The target was a DUF4364 family protein from unclassified Lachnospiraceae, possibly a single domain of it.

Target sequence: MNYNSDTLYKLMILYMLKSAAEPLTLIQISTFFVEKEYTDFLKIQGHVKALEDQNFLAVKENHNKTLISITEEGMESLQYFLGDISSEIKCDIQEYLKVNSTELRREASIVSDYYKNQYGEYEAILWAKDRDTELCTIKMTVPSEKMAAAICDNWQEKNQEIYQFLTENLF

Starting minibinder: MKKPEDMTPEEAAKEVAELLKKIKHAKDAEEAAYYAKIFLDIFNYHEKEFSNDGVQFAQMFFKKGLARFQ

Here is the predicted structure of the unmutated complex.
């Protein structure tokens, strides 16, 4: 029955989040399952929602990103069922995280959002982090939501160039 | 297979996932282009019914699957 596979996939999501050094995006989690052909994106999205409803993981949505981390309750649940995950699956997860560590860390470390301020303008906030250390925070006030969204989208692609420009000109 | 306009959003999402697999496993550019056209017809019709993460995921894997042939 598919019910046992669904339970295993939920445990695998918790294991991946516990094993990661930083929060993971829904796309990063889904990529593992889809590339290994365990299941599809819709199933993983549903499992993340079910785990969030059980308070086993926390979901934070920023502009165009869904960041996911494991909770204390999720860690306790995983610990109890850790033996139900085969060593082969654990190895696959660890290898995925290791091989992709730089890119996974970069994507989780590069965050942006925007919101409307009390004056009716839009503030775009761009963060670059290295683990727990904030390297750079840029706040830009712009007159339209479209501009704020565009700045946030470009930050995902251009953050390295921008940070390099700042360091080259301010150091 | 149903026309895109005759699919429910759930049917469309499932077909999109299957087409991404077929593009990934395509033997040559001609086969990949065949599945890519069907993917685009369904995806463009139903895109607004998908989550933002689902749209980004599908676009990423579509691009990655075709990159093997260019």
């Amino acid at each position: 029955m598919n019910y046992n596979s669904d339970t295993l996939y939920k445990l695998m999501i918790l294991y991946m989040l516990k094993s990661a050094a930083e929060p993971l995006t829904l796309i990063q989690i889904s990529t593992f399952f889809v590339e290994k052909e365990y299941t599809d994106f819709l199933k993983i999205q549903g499992h993340v929602k079910a785990l969030e409803d059980q308070n086993f993981l926390a979901v934070k949505e920023n502009h165009n990103k869904t960041l996911i981390s494991i909770t204390e309750e999720g860690m306790e649940s995983l610990q109890y069922f850790l033996g139900d995950i085969s060593s082969e699956i654990k190895c696959d997860i660890q290898e995925y995280l290791k091989v992709n560590s730089t890119e996974l860390r970069r994507e989780a470390s590069i965050v942006s959002d925007y919101y409307k301020n009390q004056y009716g303008e839009y503030e775009a906030i761009l963060w670059a982090k290295d683990r727990d250390t904030e390297l750079c925070t840029i706040k830009m006030t712009v007159p339209s939501e479209k501009m704020a969204a565009a700045i946030c989208d470009n930050w995902q692609e251009k953050n390295q160039e921008i940070y390099q420009f700042l360091t080259e000109n301010l150091f | 297979m149903k026309k895109p306009e005759d699919m429910t959003p759930e049917e469309a999402a499932k077909e999109v996932a299957e087409l991404l697999k077929k593009i990934k496993h395509a033997k040559d550019a001609e086969e990949a282009a065949y599945y890519a056209k069907i993917f685009l017809d369904i995806f463009n019709y139903h895109e607004k019914e998908f989550s933002n993460d689902g749209v980004q995921f599908a676009q990423m894997f579509f691009k990655k699957g075709l990159a093997r042939f260019q």

All structures and binding outcomes here are computed predictions, with no affinity measurements behind them.

## Variant 1

The first swap was K to R at binder position 21, in helix 1, where the lysine made no consistent target contact. Predicted binding was essentially unchanged from the reference, the best design so far and here the starting one. Arginine found no partner either and was not kept.

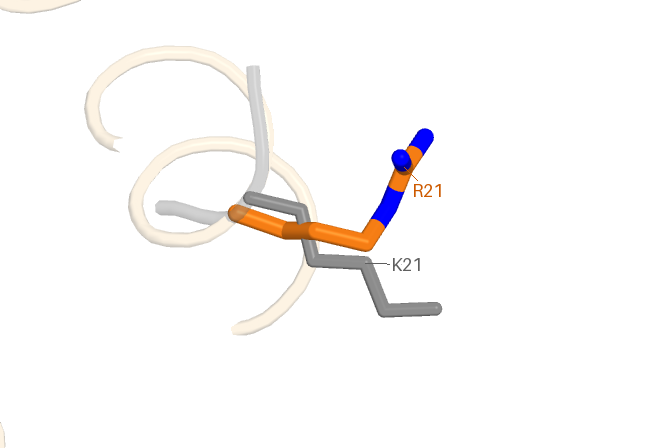
K to R at position 21, with no target residue near enough to draw; close-ups show old side chains in gray, new ones in orange and target residues in blue. Only one of the repeated predictions is pictured each time, with dashes for its possible hydrogen bonds; the description keeps to bonds found in a majority of the models.

## Variant 2

K to E at position 14 reversed a helix 1 charge that grazed target L42. No gain or loss was predicted, so the reference stood. Glutamate made the same marginal contact, suggesting that charge mattered little here.

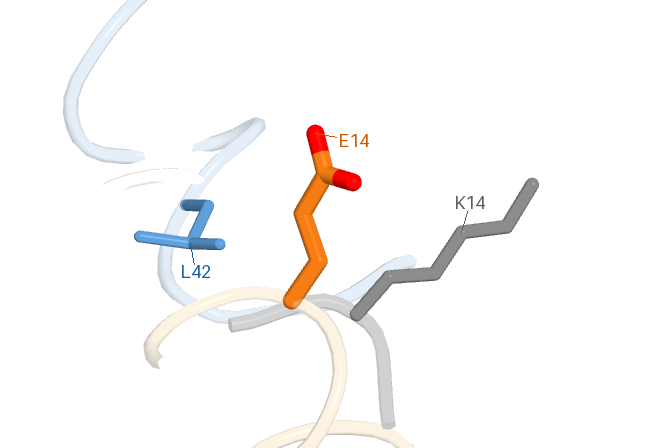
K to E at position 14, beside target L42.

## Variant 3

K to E at position 14 returned, with K to R at 24 and F to H at 61. Binder K14 grazed target L42, while K24 salt-bridged target E37 and hydrogen-bonded to the backbone of E35. In helix 3, F61 lay against target T31, V34 and E35.

The combination was a predicted gain and became the reference. E14 still grazed L42, and R24 kept only the salt bridge. H61 left V34 but stayed against T31 and E35, adding a hydrogen bond to T31. Binder N52 also bonded to the backbone of target H63. A polar ring may suit the threonine and glutamate better, though the swap at 61 was not isolated.

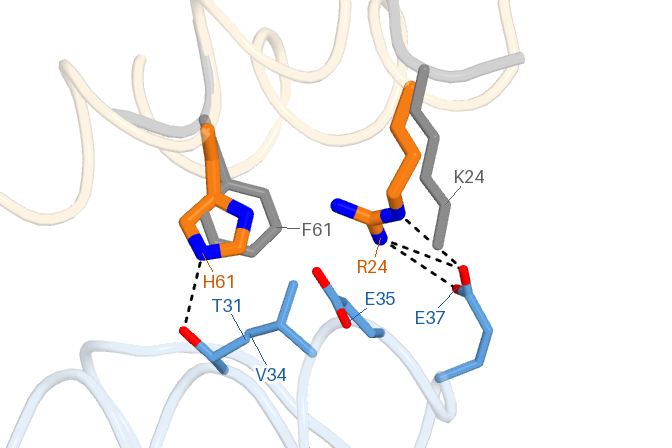
F to H at 61 and K to R at 24, with target T31, V34, E35 and E37.

## Variant 4

This variant paired A to S at position 13 with D to E at 53. Binder A13 rested on target L42; D53 touched target L26 and hydrogen-bonded to T66.

The pair was expected to hurt and was dropped. E53 kept both contacts, but S13 only brushed L42, and hydrogen bonds from binder S51 and N52 to target Q45 and H63 disappeared. Either a hydroxyl beside the leucine or the longer acid may have disturbed the fit.

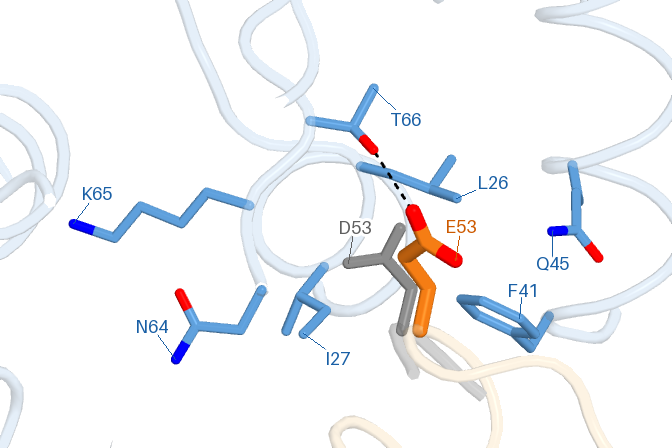
D to E at 53, among target L26, I27, F41, Q45, N64, K65 and T66.

## Variant 5

Helix 3 received F to I at position 57 and M to S at 60. Binder F57 nestled among target I27, S30, V34 and F41, and M60 also covered I27.

A large predicted loss ruled out both swaps. The binder could no longer be placed reliably, plausibly because the smaller side chains left this hydrophobic patch underfilled.

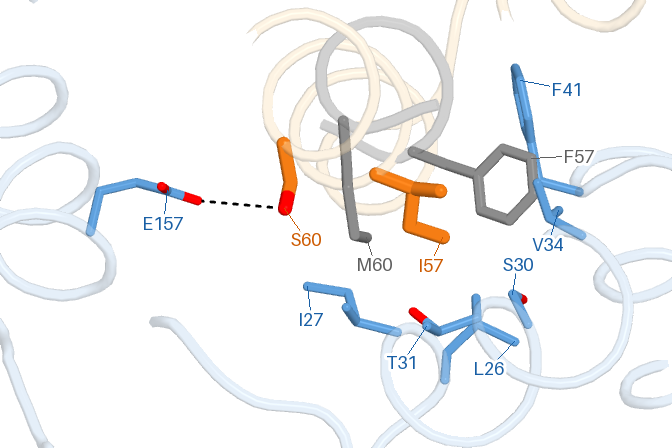
F to I at 57 and M to S at 60, near target I27, S30, V34 and F41.

## Variant 6

The swaps were E to D at position 14, N to G at 52 and F to L at 57. Binder E14 skimmed target L42, N52 bonded to the target H63 backbone, and F57 filled the patch around target F41.

These were expected to hurt badly, and none was kept. The binding geometry became uncertain. Losing the aromatic ring was again a suspect, although glycine could also have loosened helix 3.

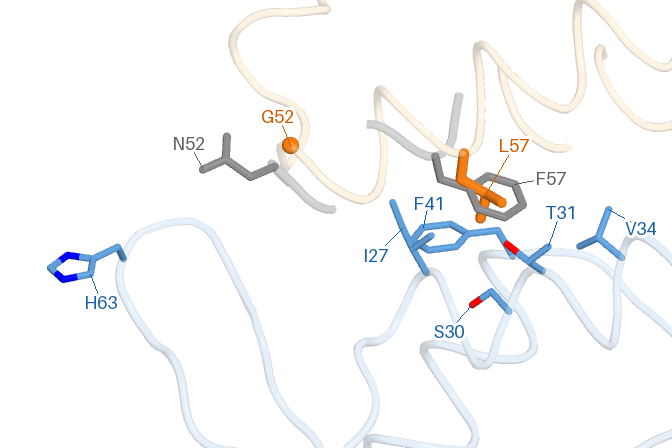
F to L at 57 and N to G at 52, with target I27, V34, F41 and H63.

## Variant 7

A to Q at position 17 lengthened a helix 1 residue that had no regular target contact. This brought a predicted gain, and Q17 entered the reference. It lay against target L42, probably because its methylene groups spanned a gap that alanine could not.

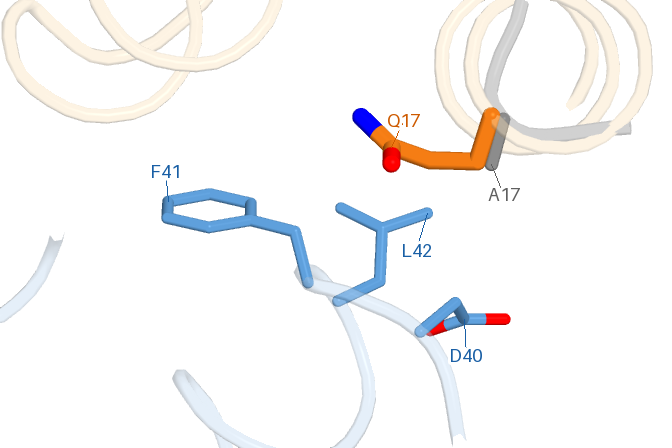
A to Q at 17, beside target D40, F41 and L42.

## Variant 8

Q to L at position 17 came with G to P at 54. Binder Q17 contacted target L42, and G54, in helix 3, just reached target F41.

The predicted loss was large, and the reference stayed. Both new residues met F41, L17 retained L42, and binder M60 reached target T31. However, binder A13 lost L42 and S51 lost its bond to target Q45. Proline may have distorted the helix or crowded the interface, but its effect was not separated from leucine's.

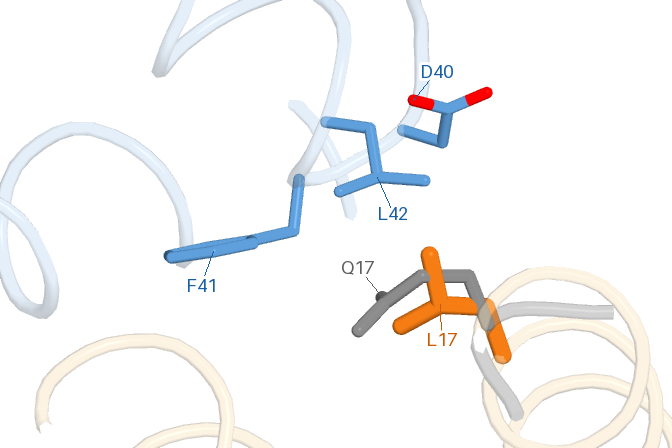
Q to L at 17, with target D40, F41 and L42.

## Variant 9

Next came R to L at position 24 and G to S at 54. Binder R24 salt-bridged target E37, and G54 lightly touched target F41.

Expected to hurt considerably, this variant was discarded. L24 lost the bridge and merely brushed target V34, while S54 pressed against F41. Binder H25 gained packing against E37, but H61 came off target E35. The missing charge pair and crowding at 54 were both plausible causes.

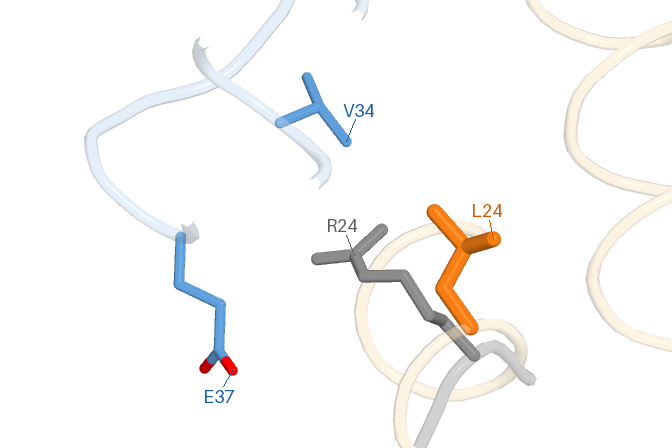
R to L at 24, near target V34 and E37.

## Variant 10

K to R at position 21 was tried again, with the lysine now just reaching target E37. The prediction was neutral, and lysine stayed. Arginine made only the same glancing contact, with no salt bridge.

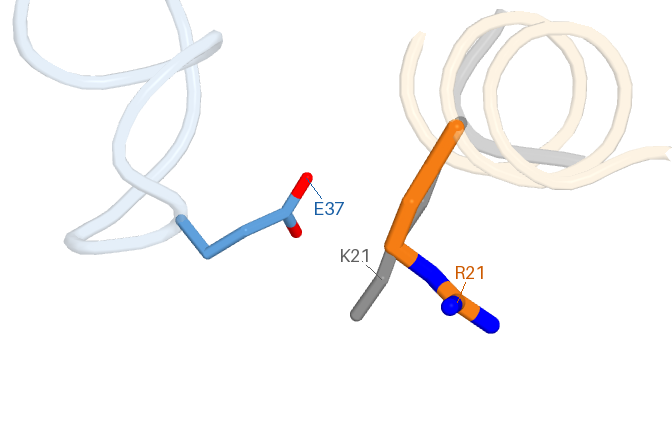
K to R at 21, beside target E37.

## Variant 11

E to Q at position 14 accompanied K to R at both 63 and 64. Binder E14 by now rested against target L42. In helix 3, K63 had no stable partner and K64 salt-bridged target E35.

The result was a predicted loss, leaving the reference in place. Q14 only skimmed target D40 and L42, R63 remained unpaired, and R64 kept the bridge. Looser packing at 14 may have contributed, but the contacts did not settle the cause.

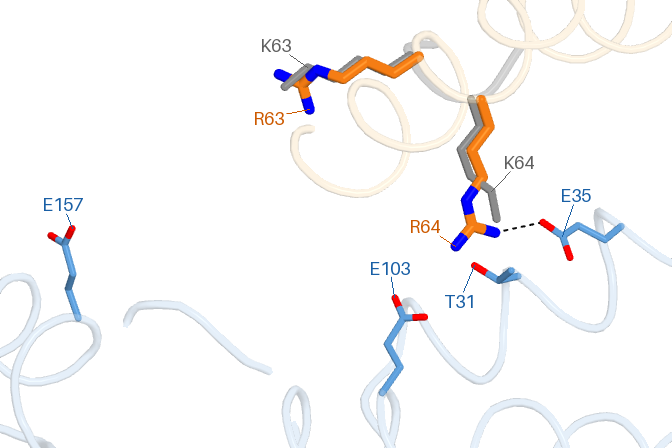
K to R at 63 and 64, with target T31, E35, E103 and E157.

## Variant 12

This variant combined H to R at position 25 with Q to W at 56. Binder H25, in helix 1, hydrogen-bonded to target E37. Q56, in helix 3, lay against target I27 and bonded to the backbone of N64.

A steep predicted loss followed, and neither swap was kept. R25 salt-bridged E37, while binder R24 lost that bridge and bonded to the target V34 backbone instead. W56 touched N64 but lost both the hydrogen bond and I27. The arginines may have competed for one carboxylate, and tryptophan apparently could not replace glutamine's dual role.

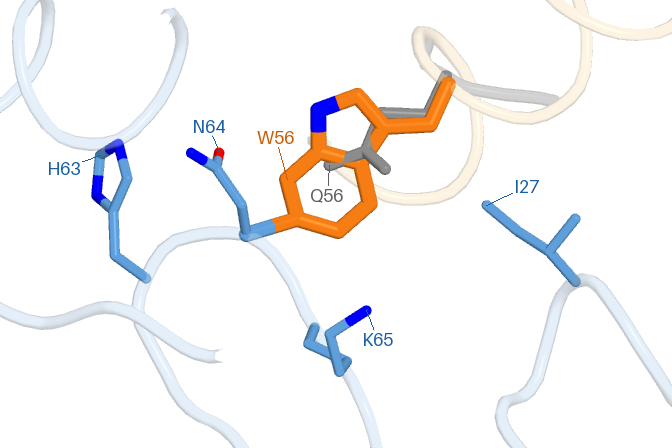
Q to W at 56, among target I27, H63, N64 and K65.

## Variant 13

A to S at position 58 and Q to R at 59 altered two helix 3 residues without steady target partners. Together they were expected to help, and both joined the reference. Neither new side chain engaged the target consistently, so contacts did not explain the predicted gain.

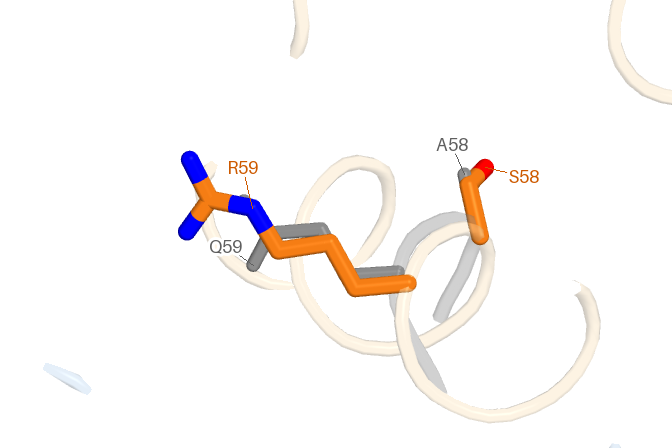
A to S at 58 and Q to R at 59, with no target residue near enough to draw.

## Variant 14

Q to V at position 17 was paired with H to S at 61. Binder Q17 touched target L42; H61 hydrogen-bonded to target T31 and lay against both it and E35.

This was a predicted loss and went no further. V17 contacted target D40 and L42, but S61 had no lasting contact. Serine was probably too short to replace the ring, though valine's share was unknown.

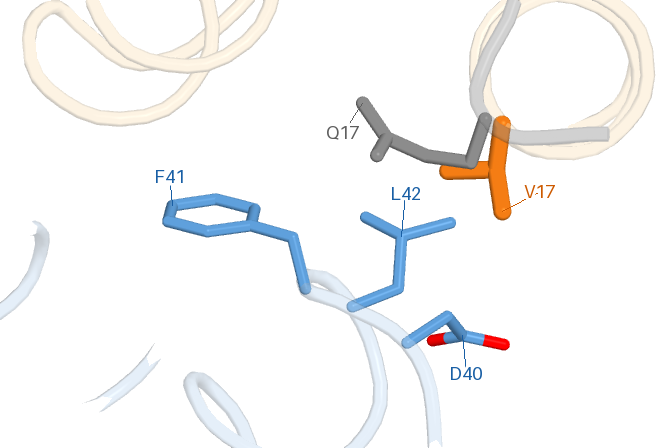
Q to V at 17, beside target D40, F41 and L42.

## Variant 15

The swaps were Q to E at position 56 and K to R at 64. Binder Q56 engaged target I27 and the N64 backbone, and K64 paired with target E35.

They were expected to hurt and were set aside. The binder shifted, with R64 keeping its bridge and E56 keeping I27 but losing the backbone bond. A carboxylate cannot donate a hydrogen bond as an amide can, which may have mattered.

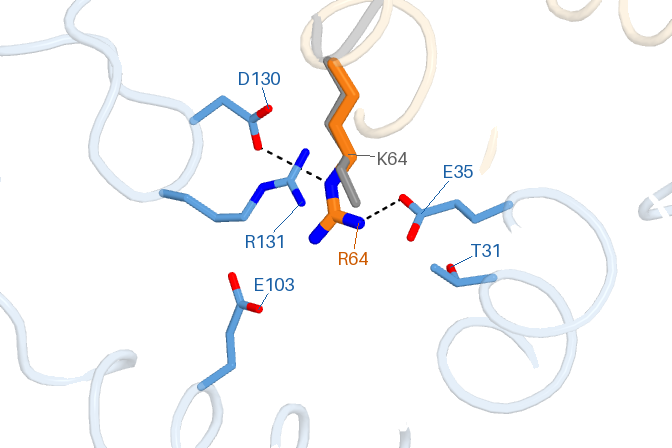
K to R at 64, with the old binder laid onto the new pose near target T31 and E35.

## Variant 16

E to K at position 30 reversed a helix 2 charge with no consistent target contact. It was expected neither to help nor to hurt, and was not adopted. Lysine also stayed clear of the target, which likely explained the indifference.

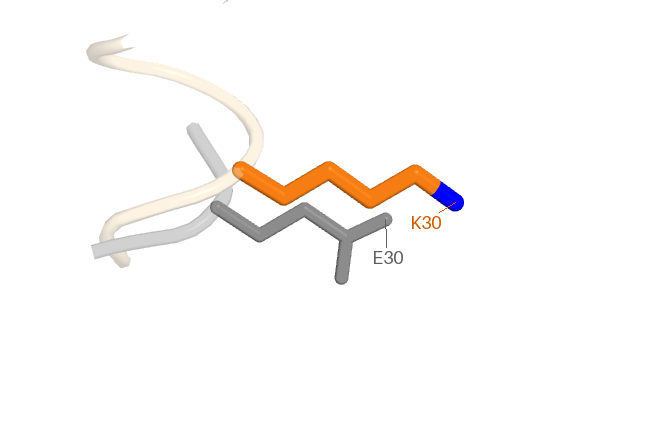
E to K at 30, with no target residue near enough to draw.

## Variant 17

Q to L at position 56 came with F to L at 57. Binder Q56 engaged target I27 and N64, and F57 contacted target I27, S30, V34 and F41.

The predicted loss was severe, and the reference was retained. No dependable binding arrangement emerged. Leucines offered neither the amide nor the broad ring, suggesting that hydrophobicity alone was insufficient.

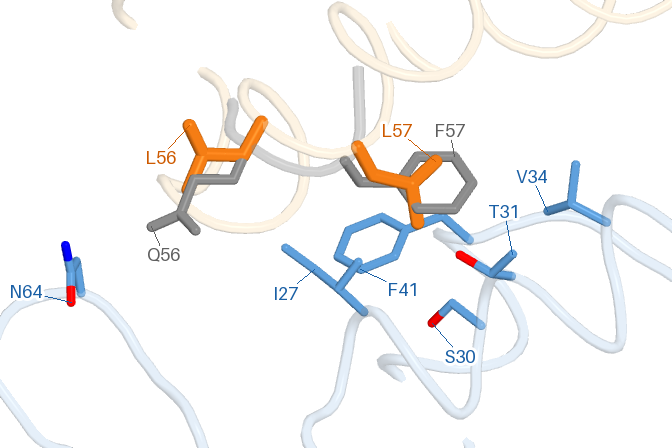
Q to L at 56 and F to L at 57, near target I27, V34, F41 and N64.

## Variant 18

E to R at position 14 was combined with N to F at 52. Binder E14 rested on target L42, and N52 now only grazed target H63.

Both were dropped after a large predicted loss. The binder's placement was too uncertain to read contacts. Since lysine had been tolerated at 14, a bulky ring beside the target's H63 loop was a reasonable but untested suspect.

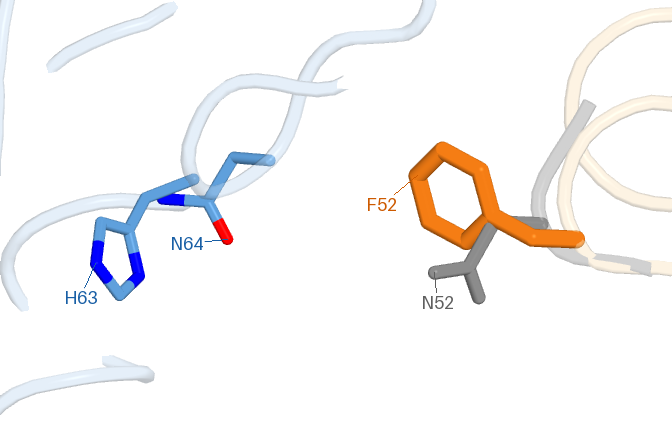
N to F at 52, beside target H63 and N64.

## The resulting design

Variant 13 was the best overall, with a confidently modelled interface and a large predicted gain over the start. It carried E14, Q17, R24, S58, R59 and H61.

Final sequence: MKKPEDMTPEEAAEEVQELLKKIRHAKDAEEAAYYAKIFLDIFNYHEKEFSNDGVQFSRMHFKKGLARFQ

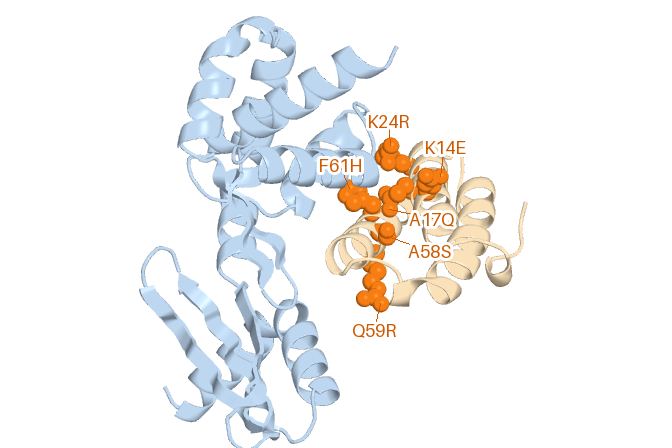
The final complex, with the target pale blue, the binder pale orange and side chains changed from the start as orange spheres.

## What the target wants

The predictions favored an aromatic F57 on the binder against target I27, S30, V34 and F41, with M60 alongside. Every variant replacing F57 lost a reliable pose, though each carried other swaps. Binder A13, E14 and Q17 covered target L42, and glutamine at 17 was the only swap to give a predicted gain alone.

Around this packing, the favored designs placed positive binder residues R24 and K64 against target E37 and E35. Polar side chains supplied hydrogen bonds from binder to target: H25 to E37, S51 to Q45, D53 to T66, Q56 to the N64 backbone and H61 to T31. S58 and R59 were favored together for reasons the contacts did not reveal.

With the caveat that these swaps were made in combination, the predictions argued against shrinking binder positions 57, 60 or 61, replacing G54 or N52, removing the amide at 56 or the charge at 24, and putting arginine at 25 or 64. Extra hydrophobic contacts brought no predicted gain in variants that also gave up established polar ones.